The binder covers a mostly helical surface of a beta-lactamase from Hydrogenimonas, where aromatic and aliphatic side chains lie among charged and polar ones, bordered by loops. It is a minibinder of 94 residues, and it faces this surface mainly with its second and third helices.

Target sequence: MKKALLALLVLTPSLLFSSYFSDGIRAYKSGDYTKAKEMLQKAVDKEGAQQAYFLLGLIYLKGKGVNRDLSKARIYLQKAVAFGNARAKCFLAEAKILSKRADKKELLGLLKEGRENGAGECTAIAAKYNIPL

Starting binder sequence: PTEAEKQASIKEIVALYRAVAKAVIAAKKTVEEGDYSLEERKAIFDKYMKAYDGVSQKWVAFMKKFKVVSNKAIDIEFNKAFNALLRFPTSDNQ

Predicted starting complex, target first:
């Protein structure tokens, strides 16, 4: 009885983890952004995969596989920041620049924090938009 | 489940995600400094993606056992490993 319950628990985590999130990452890395968006949205909705917010944010920020949507990009990137993604701070700053939704102090805060947490993209984005760090 | 048990599991999961991130970062450097085909780079990525998925299964089991939805220390290392995997070169456009 305990062995049958333990076997069920082992199978259950394996089945749950063969996952929309993993499929979404693979699609994103292969450049299939339409599939990546679909899988990553299902990962959020059905699996609670909070990491998916970063890639969804990038998809909408860059308009890959969808029309660019800076409002969705900011929303998703803000969620990714809340879950500790340092790179998301860099791209949230870019999304705010492009949508004219931040002052200089806010942008500097995001870019400096992301860089301090190891996200080199913040330096590149700062240079792209002529923001001295 | 005890608080000591909970903290021991957090330390284990943190260490495992940290190890994945470290291995991926080292592998990325090796691949970039060497002459690795696209197929070889994808195979290396898939190996580390599988390792990451294995740690995530432990994290999911932890959340279920201790009825939690997040942990700050785990979230930090989880995201470091995730971002390392995203930056690993699996195409010529990366």
């Amino acid at each position: 009885m305990k062995k049958a319950l333990l076997a069920l628990l082992v199978l259950t985590p394996s089945l749950l983890f063969s996952s929309y999130f993993s499929d979404g990452i693979r699609a994103y890395k292969s450049g299939d952004y339409t599939k990546a968006k679909e899988m990553l949205q299902k990962a959020v909705d059905k699996e609670g995969a909070q990491q998916a917010y970063f890639l969804l944010g990038l998809i909408y920020l860059k308009g890959k596989g969808v029309n660019r949507d800076l409002s969705k990009a900011r929303i998703y990137l803000q969620k990714a920041v809340a879950f500790g993604n340092a790179r998301a701070k860099c791209f949230l700053a870019e999304a705010k620049i492009l949508s004219k939704r931040a002052d200089k102090k806010e942008l500097l805060g995001l870019l400096k924090e992301g860089r301090e947490n190891g996200a080199g993209e913040c330096t590149a984005i700062a240079a792209k938009y002529n923001i001295p760090l | 489940p005890t608080e000591a048990e909970k903290q021991a599991s957090i330390k284990e999961i943190v260490a495992l995600y940290r190890a994945v991130a470290k291995a991926v970062i080292a592998a990325k450097k090796t691949v970039e400094e060497g002459d690795y085909s696209l197929e070889e780079r994808k195979a290396i990525f898939d190996k580390y993606m599988k390792a990451y998925d294995g740690v995530s299964q432990k994290w999911v089991a932890f959340m279920k056992k201790f009825k939690v939805v997040s942990n700050k220390a785990i979230d930090i290392e989880f995201n470091k490993a995730f971002n390392a995997l995203l930056r690993f070169p699996t195409s010529d456009n990366q």

Every structure and binding outcome here is computed, and nothing is measured. Each candidate is built on the working design, the best so far, and compared with it.

## Candidate 1: position 86

Binder L86, in helix 3, rests against target F54 and L55, and its backbone hydrogen-bonds to target K29. In the computational model, does L to Q at position 86 tighten or loosen the complex?

Result: It loosens the modelled complex, and the binder has no reliable placement. A polar amide is probably a poor partner for these hydrophobic target residues. The starting design stays.

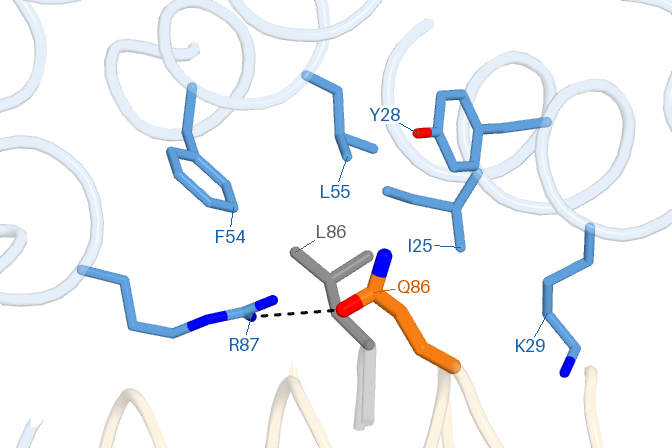
L to Q at binder position 86, with the old side chain gray, the new one orange, and target residues including K29, F54 and L55 blue. Dashes in these pictures mark polar contacts in a single prediction; the discussion ignores those that don't recur across predictions.

## Candidate 2: position 49

Binder M49, in helix 2, lies against target S22 and I25. Is M to L at position 49 expected to increase affinity?

Result: Yes, an increase is expected, and this becomes the working design. Leucine keeps both contacts and adds target R26. The binder shifts, and its D53 gains a hydrogen bond to target S19. Branched and less flexible than methionine, leucine may seat the helix more snugly.

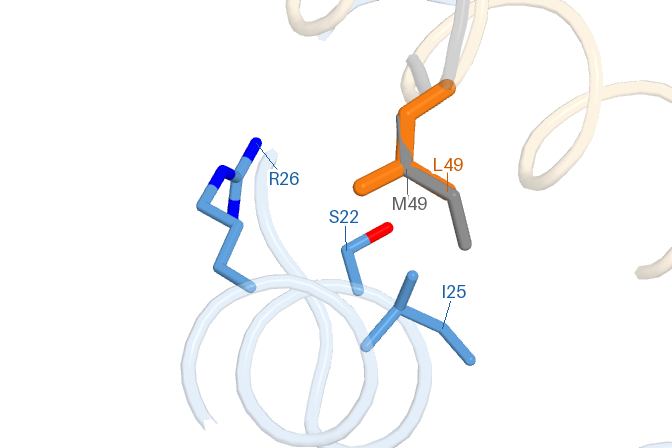
M to L at binder position 49 beside target S22, I25 and R26, with the old binder overlaid on the new pose.

## Candidate 3: position 49

Binder L49 now touches target S22, I25 and R26. If we change L to G at position 49, do we lose predicted affinity?

Result: Yes, predicted affinity falls steeply, and no dependable arrangement of the complex emerges. Glycine has no side chain to cover target I25 and tends to destabilize helices, and either effect could contribute. Leucine stays.

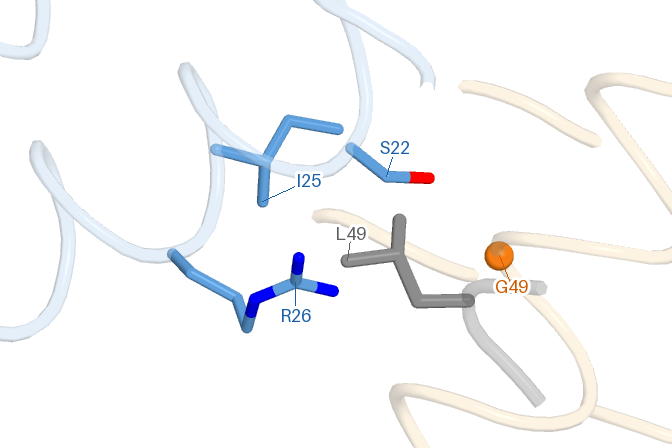
L to G at binder position 49, with target S22, I25 and R26.

## Candidate 4: position 49

The same binder leucine sits against target S22, I25 and R26. Gain, loss or no change in predicted binding from L to H at position 49?

Result: A large predicted loss, with the binder's placement uncertain. Histidine supplies bulk, but its flat, polar ring probably suits this spot less well than an aliphatic chain does. The mutation is set aside.

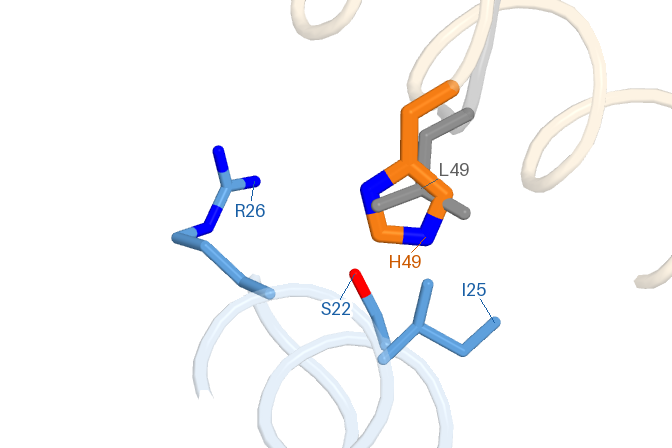
L to H at binder position 49, with target S22, I25 and R26.

## Candidate 5: position 85

Binder L85, in helix 3, only grazes target K29. Does L to P at position 85 tighten or loosen the modelled complex?

Result: It greatly loosens the modelled complex, leaving no trustworthy pose. Since leucine makes so little contact, the likely cause is the backbone: proline lacks an amide hydrogen and can distort the helix right beside binder L86. The working design stands.

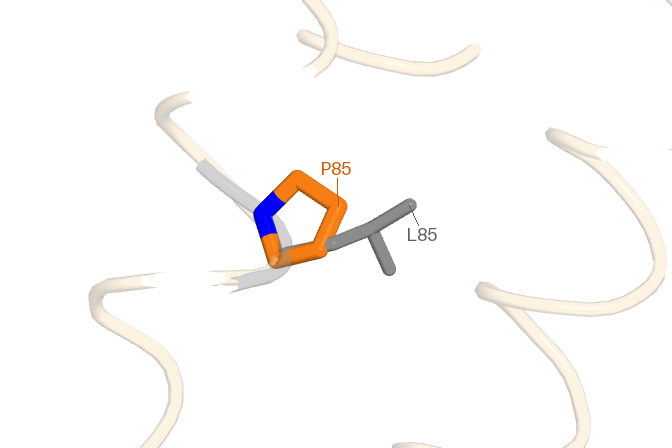
L to P at binder position 85, overlaid on the earlier pose, with no target residue near enough to draw.

## Candidate 6: position 56

In the working design, binder S56 in helix 2 hydrogen-bonds to target Q51. Is S to F at position 56 expected to increase affinity?

Result: Yes, a large increase is expected, and the mutation is carried forward. The ring meets target S19, F21, E47 and A49, probably burying surface that serine cannot reach. As the pose shifts, binder D53 gains contact with target S22, and binder D53 and Q57 hydrogen-bond to the target backbone at S19 and F17, respectively. Binder F45 leaves target I25, and binder Y52 loses its hydrogen bond to target Q51.

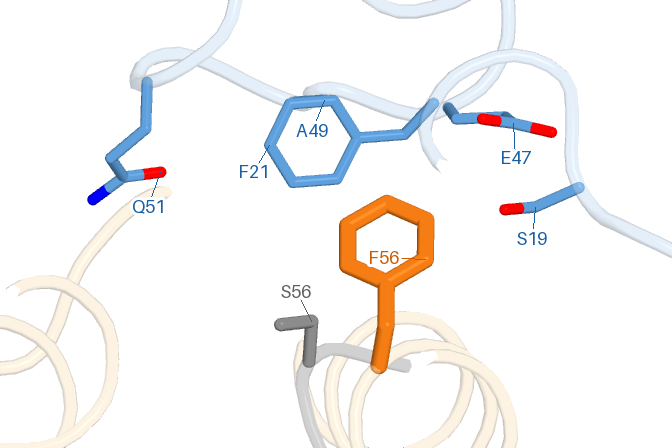
S to F at binder position 56, with target S19, F21, E47, A49 and Q51.

## Candidate 7: position 53

Binder D53, in helix 2, hydrogen-bonds to the side chain and backbone of target S19 and touches target S22. If we change D to L at position 53, do we lose predicted affinity?

Result: Yes, predicted affinity falls sharply, so aspartate stays. Leucine touches target F21 instead, and the binder moves. Its Y52 and F56 both lose target F21, while F56 also trades target S19 for Q51. The aspartate's hydrogen bonds, which a leucine side chain cannot make, probably hold these rings in position.

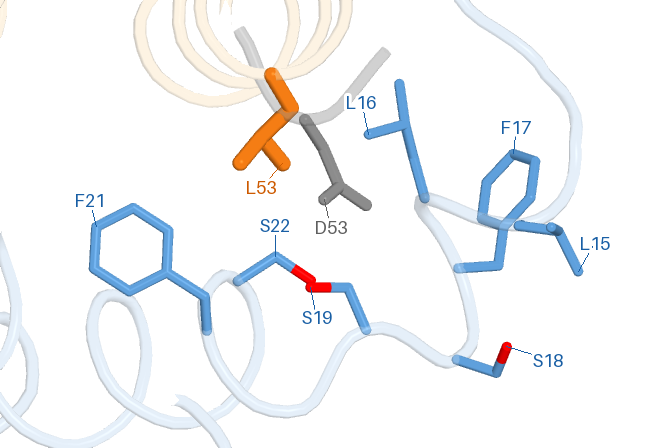
D to L at binder position 53, with target residues including F17, S19, F21 and S22.

## Candidate 8: position 20

Binder V20, in helix 1, has no consistent contact with the target. Gain, loss or no change in predicted binding from V to R at position 20?

Result: Essentially no change is predicted, and valine stays. Arginine finds no lasting partner either, which likely explains why the added charge matters little.

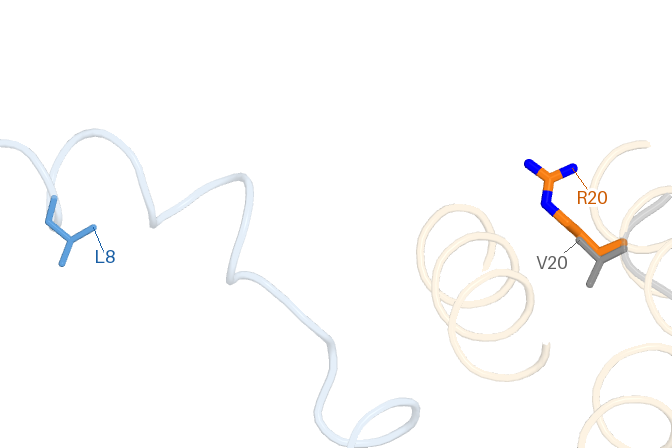
V to R at binder position 20, with target L8.

## Candidate 9: position 79

Binder N79, in helix 3, touches target Q51 and hydrogen-bonds to the backbone of target F83. Does N to T at position 79 tighten or loosen the modelled complex?

Result: Neither; the modelled complex is about as tight. Threonine gives up the backbone bond but hydrogen-bonds to target Q51 and touches both it and target N85. One polar contact may offset the other. Asparagine is retained.

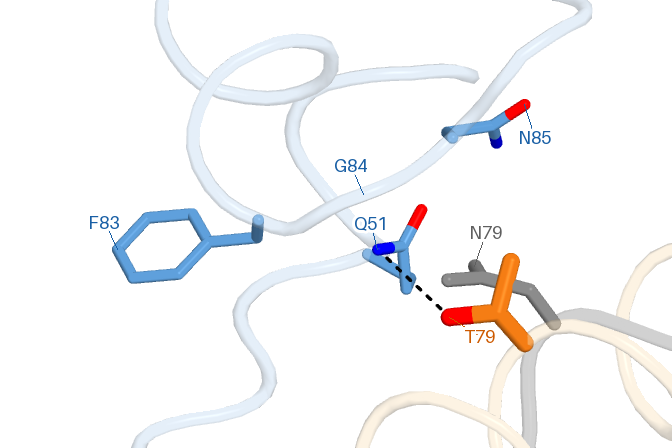
N to T at binder position 79, with target Q51, F83, G84 and N85.

## Candidate 10: position 48

Binder Y48, in helix 2, leans on target L5. Is Y to L at position 48 expected to increase affinity?

Result: No; little change is expected, and tyrosine stays. Leucine makes no persistent target contact, suggesting that the touch near the start of the target chain contributes little.

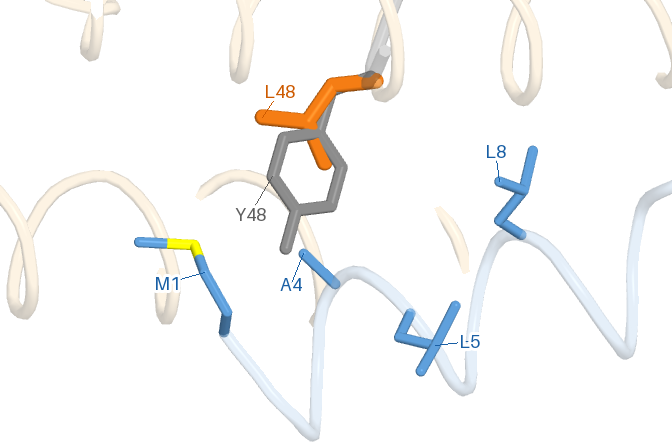
Y to L at binder position 48, with target M1, A4, L5 and L8.

## Candidate 11: positions 46, 82 and 87

Binder D46, in helix 2, forms a salt bridge with target R26. In helix 3, binder F82 contacts target F21, I25, Q51, F54 and L55, while binder R87 pairs with target E121 but lies near the target's own R87. If we combine D to E at position 46, F to L at position 82 and R to D at position 87, do we lose predicted affinity?

Result: No, we gain predicted affinity, and all three mutations enter the working design. Binder E46 keeps the bridge, and binder L82 retains only target F21 and I25. Binder D87 now pairs with target R87, though near the like charge of target E121. Binder D53 and D75 gain hydrogen bonds to target S22 and Q51, respectively, while binder N83 loses one to target R87. The reversed charge may help, or the smaller leucine may let the helices settle, but no single mutation can be credited.

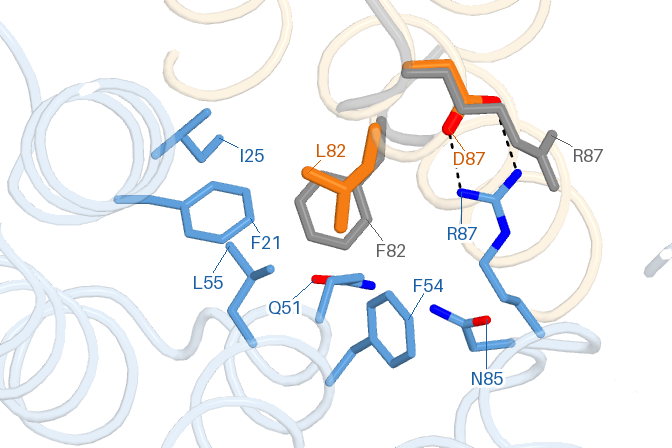
F to L at binder position 82 and R to D at position 87, with target residues including F21, I25, F54 and R87.

## Candidate 12: position 60

Binder V60, in helix 2, just brushes target E47. Gain, loss or no change in predicted binding from V to E at position 60?

Result: No appreciable change is predicted, so valine stays. Glutamate lies against target E47, bringing like charges together, and binder Q57 loses contact with target L15. Added contact may offset the repulsion, or water may screen it.

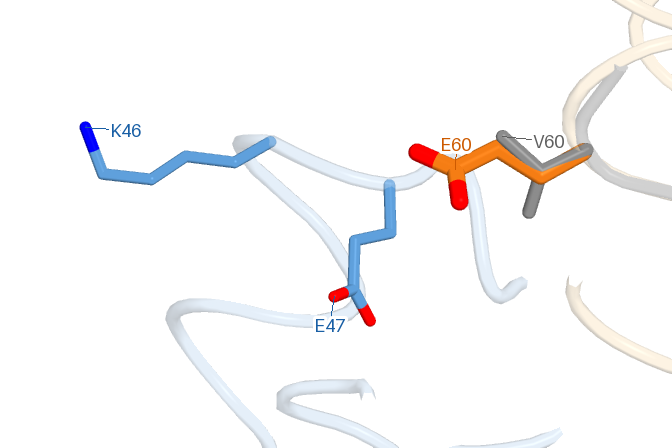
V to E at binder position 60, with target K46 and E47.

## Candidate 13: position 86

Binder L86 now nestles against target Y28, F54 and L55, with its backbone bonded to target K29. Does L to N at position 86 tighten or loosen the modelled complex?

Result: It loosens the modelled complex greatly, and leucine stays. Asparagine keeps the backbone hydrogen bond but loses the hydrophobic contacts. Binder Q57 also loses target L15 and F17, although binder L82 gains target Q51. As with glutamine, a polar side chain seems unable to stand in for leucine on this patch.

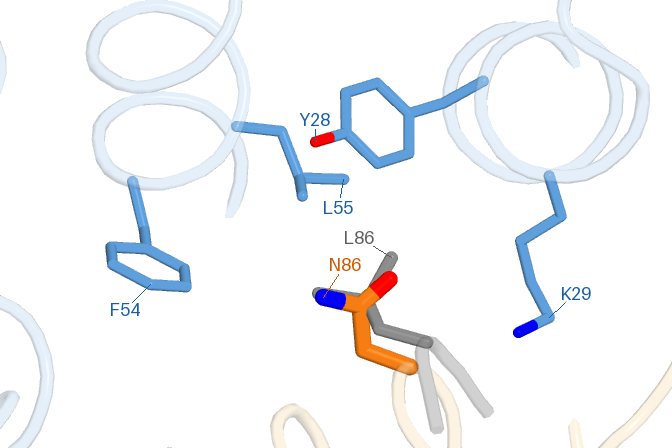
L to N at binder position 86, with target Y28, K29, F54 and L55.

## Candidate 14: positions 46, 85 and 86

Binder E46 pairs with target R26, binder L85 skims target K29, and binder L86 covers target Y28, F54 and L55. Are E to Y at position 46, L to F at position 85 and L to D at position 86 together expected to increase affinity?

Result: No; a large decrease is expected, and none is kept. The binder cannot be placed with confidence. A charge against the hydrophobic patch is a plausible cause, given the other mutations at position 86, but removing the salt-bridging acid or enlarging position 85 could also matter.

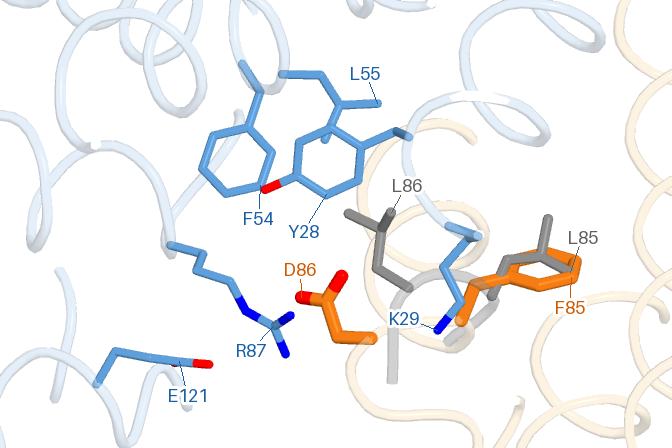
L to F at binder position 85 and L to D at position 86, overlaid on the earlier pose, with target residues including Y28, K29, F54 and L55.

## Candidate 15: position 88

Binder F88, in the loop after helix 3, hydrogen-bonds through its backbone to target K29. If we change F to Y at position 88, do we lose predicted affinity?

Result: No, predicted affinity is about the same. Tyrosine keeps the bond, presumably because a backbone contact depends little on the ring. The backbone of binder L85 also bonds to target K29, while binder Q57 leaves target L15. Phenylalanine remains.

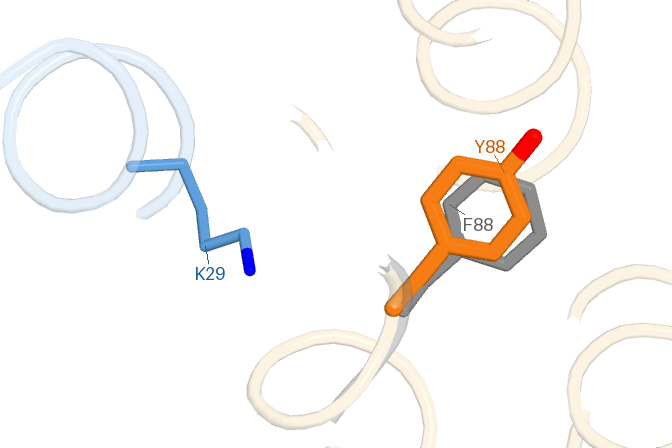
F to Y at binder position 88, with target K29.

## Candidate 16: position 24

Binder V24, in helix 1, has no regular target partner. Gain, loss or no change in predicted binding from V to A at position 24?

Result: No real change is predicted, and valine stays. Alanine also lacks a partner, and binder Q57 loses target L15. The binder apparently tolerates a smaller side chain here.

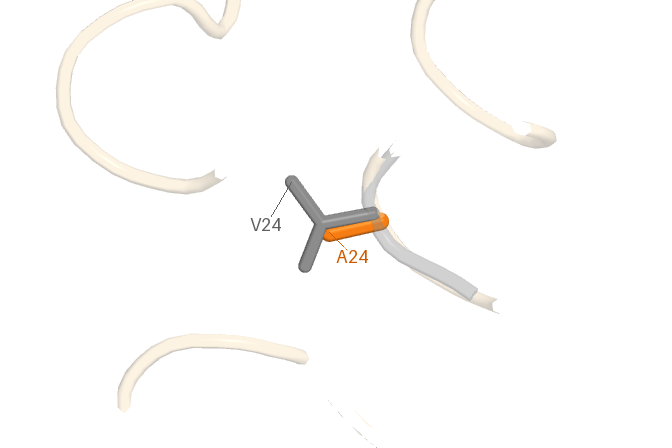
V to A at binder position 24, with no target residue near enough to draw.

## Candidate 17: position 50

Binder K50, in helix 2, makes only glancing contact with target L15. Does K to L at position 50 tighten or loosen the modelled complex?

Result: Neither; modelled binding is much the same, so lysine stays. Leucine merely brushes target R26, and binder Q57 loses target L15. Neither side chain seems engaged enough to matter.

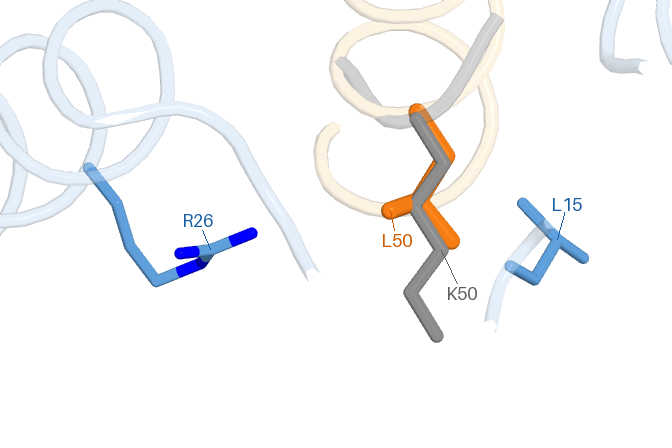
K to L at binder position 50, with target L15 and R26.

## Candidate 18: position 36

Binder Y36, in a loop, makes no sustained target contact. Is Y to M at position 36 expected to increase affinity?

Result: No; little change is expected, and tyrosine stays. Methionine is likewise unengaged. Binder Q57 again parts from target L15, a contact that appears dispensable.

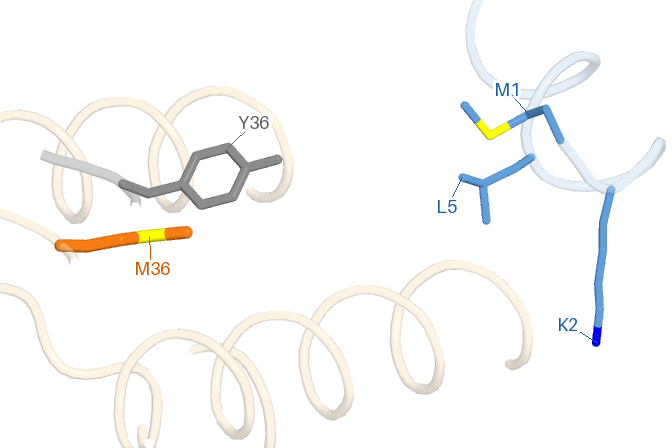
Y to M at binder position 36, with target M1, K2 and L5.

## Candidate 19: position 83

Binder N83, in helix 3, rests against target R87. If we change N to G at position 83, do we lose predicted affinity?

Result: No, predicted affinity is roughly kept. Glycine scarcely reaches target R87, so the asparagine contact probably adds little. The working design is unchanged.

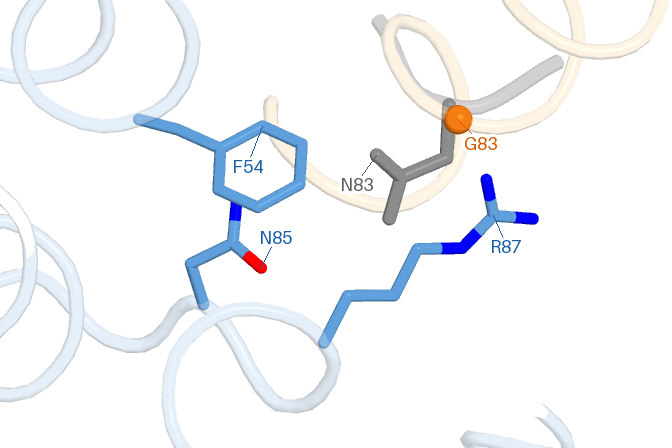
N to G at binder position 83, with target F54, N85 and R87.

## The final design and the target's preferences

Candidate 11 is the best overall, with a confidently modelled interface and far stronger predicted binding than the start. It carries D to E at position 46, M to L at position 49, S to F at position 56, F to L at position 82 and R to D at position 87.

Final binder sequence: PTEAEKQASIKEIVALYRAVAKAVIAAKKTVEEGDYSLEERKAIFEKYLKAYDGVFQKWVAFMKKFKVVSNKAIDIEFNKALNALLDFPTSDNQ

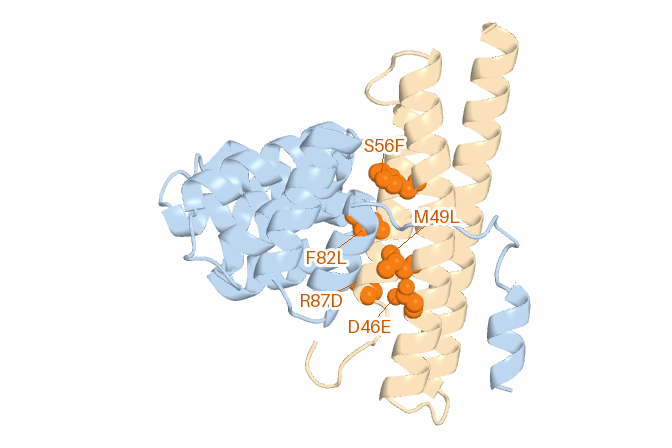
The final complex, with the target pale blue, the binder pale orange and side chains that differ from the start as orange spheres.

The predictions favor hydrophobic anchors on both contacting helices of the binder: leucine at 49 against target I25, phenylalanine at 56 beside target F21, and leucine at 86 over target Y28, F54 and L55. They also favor aspartate at 53, which hydrogen-bonds to target S19 and S22. Glutamate at 46 facing target R26, leucine at 82 on target F21 and I25, and aspartate at 87 facing target R87 are favored as a set, with their separate contributions unknown.

The mutations tried at binder positions 20, 24, 36, 48, 50, 60, 79, 83 and 88 make little predicted difference. The choices to avoid, by these predictions, are glycine or histidine at 49, leucine in place of the hydrogen-bonding side chain at 53, proline within helix 3 at 85, and polar side chains at 86.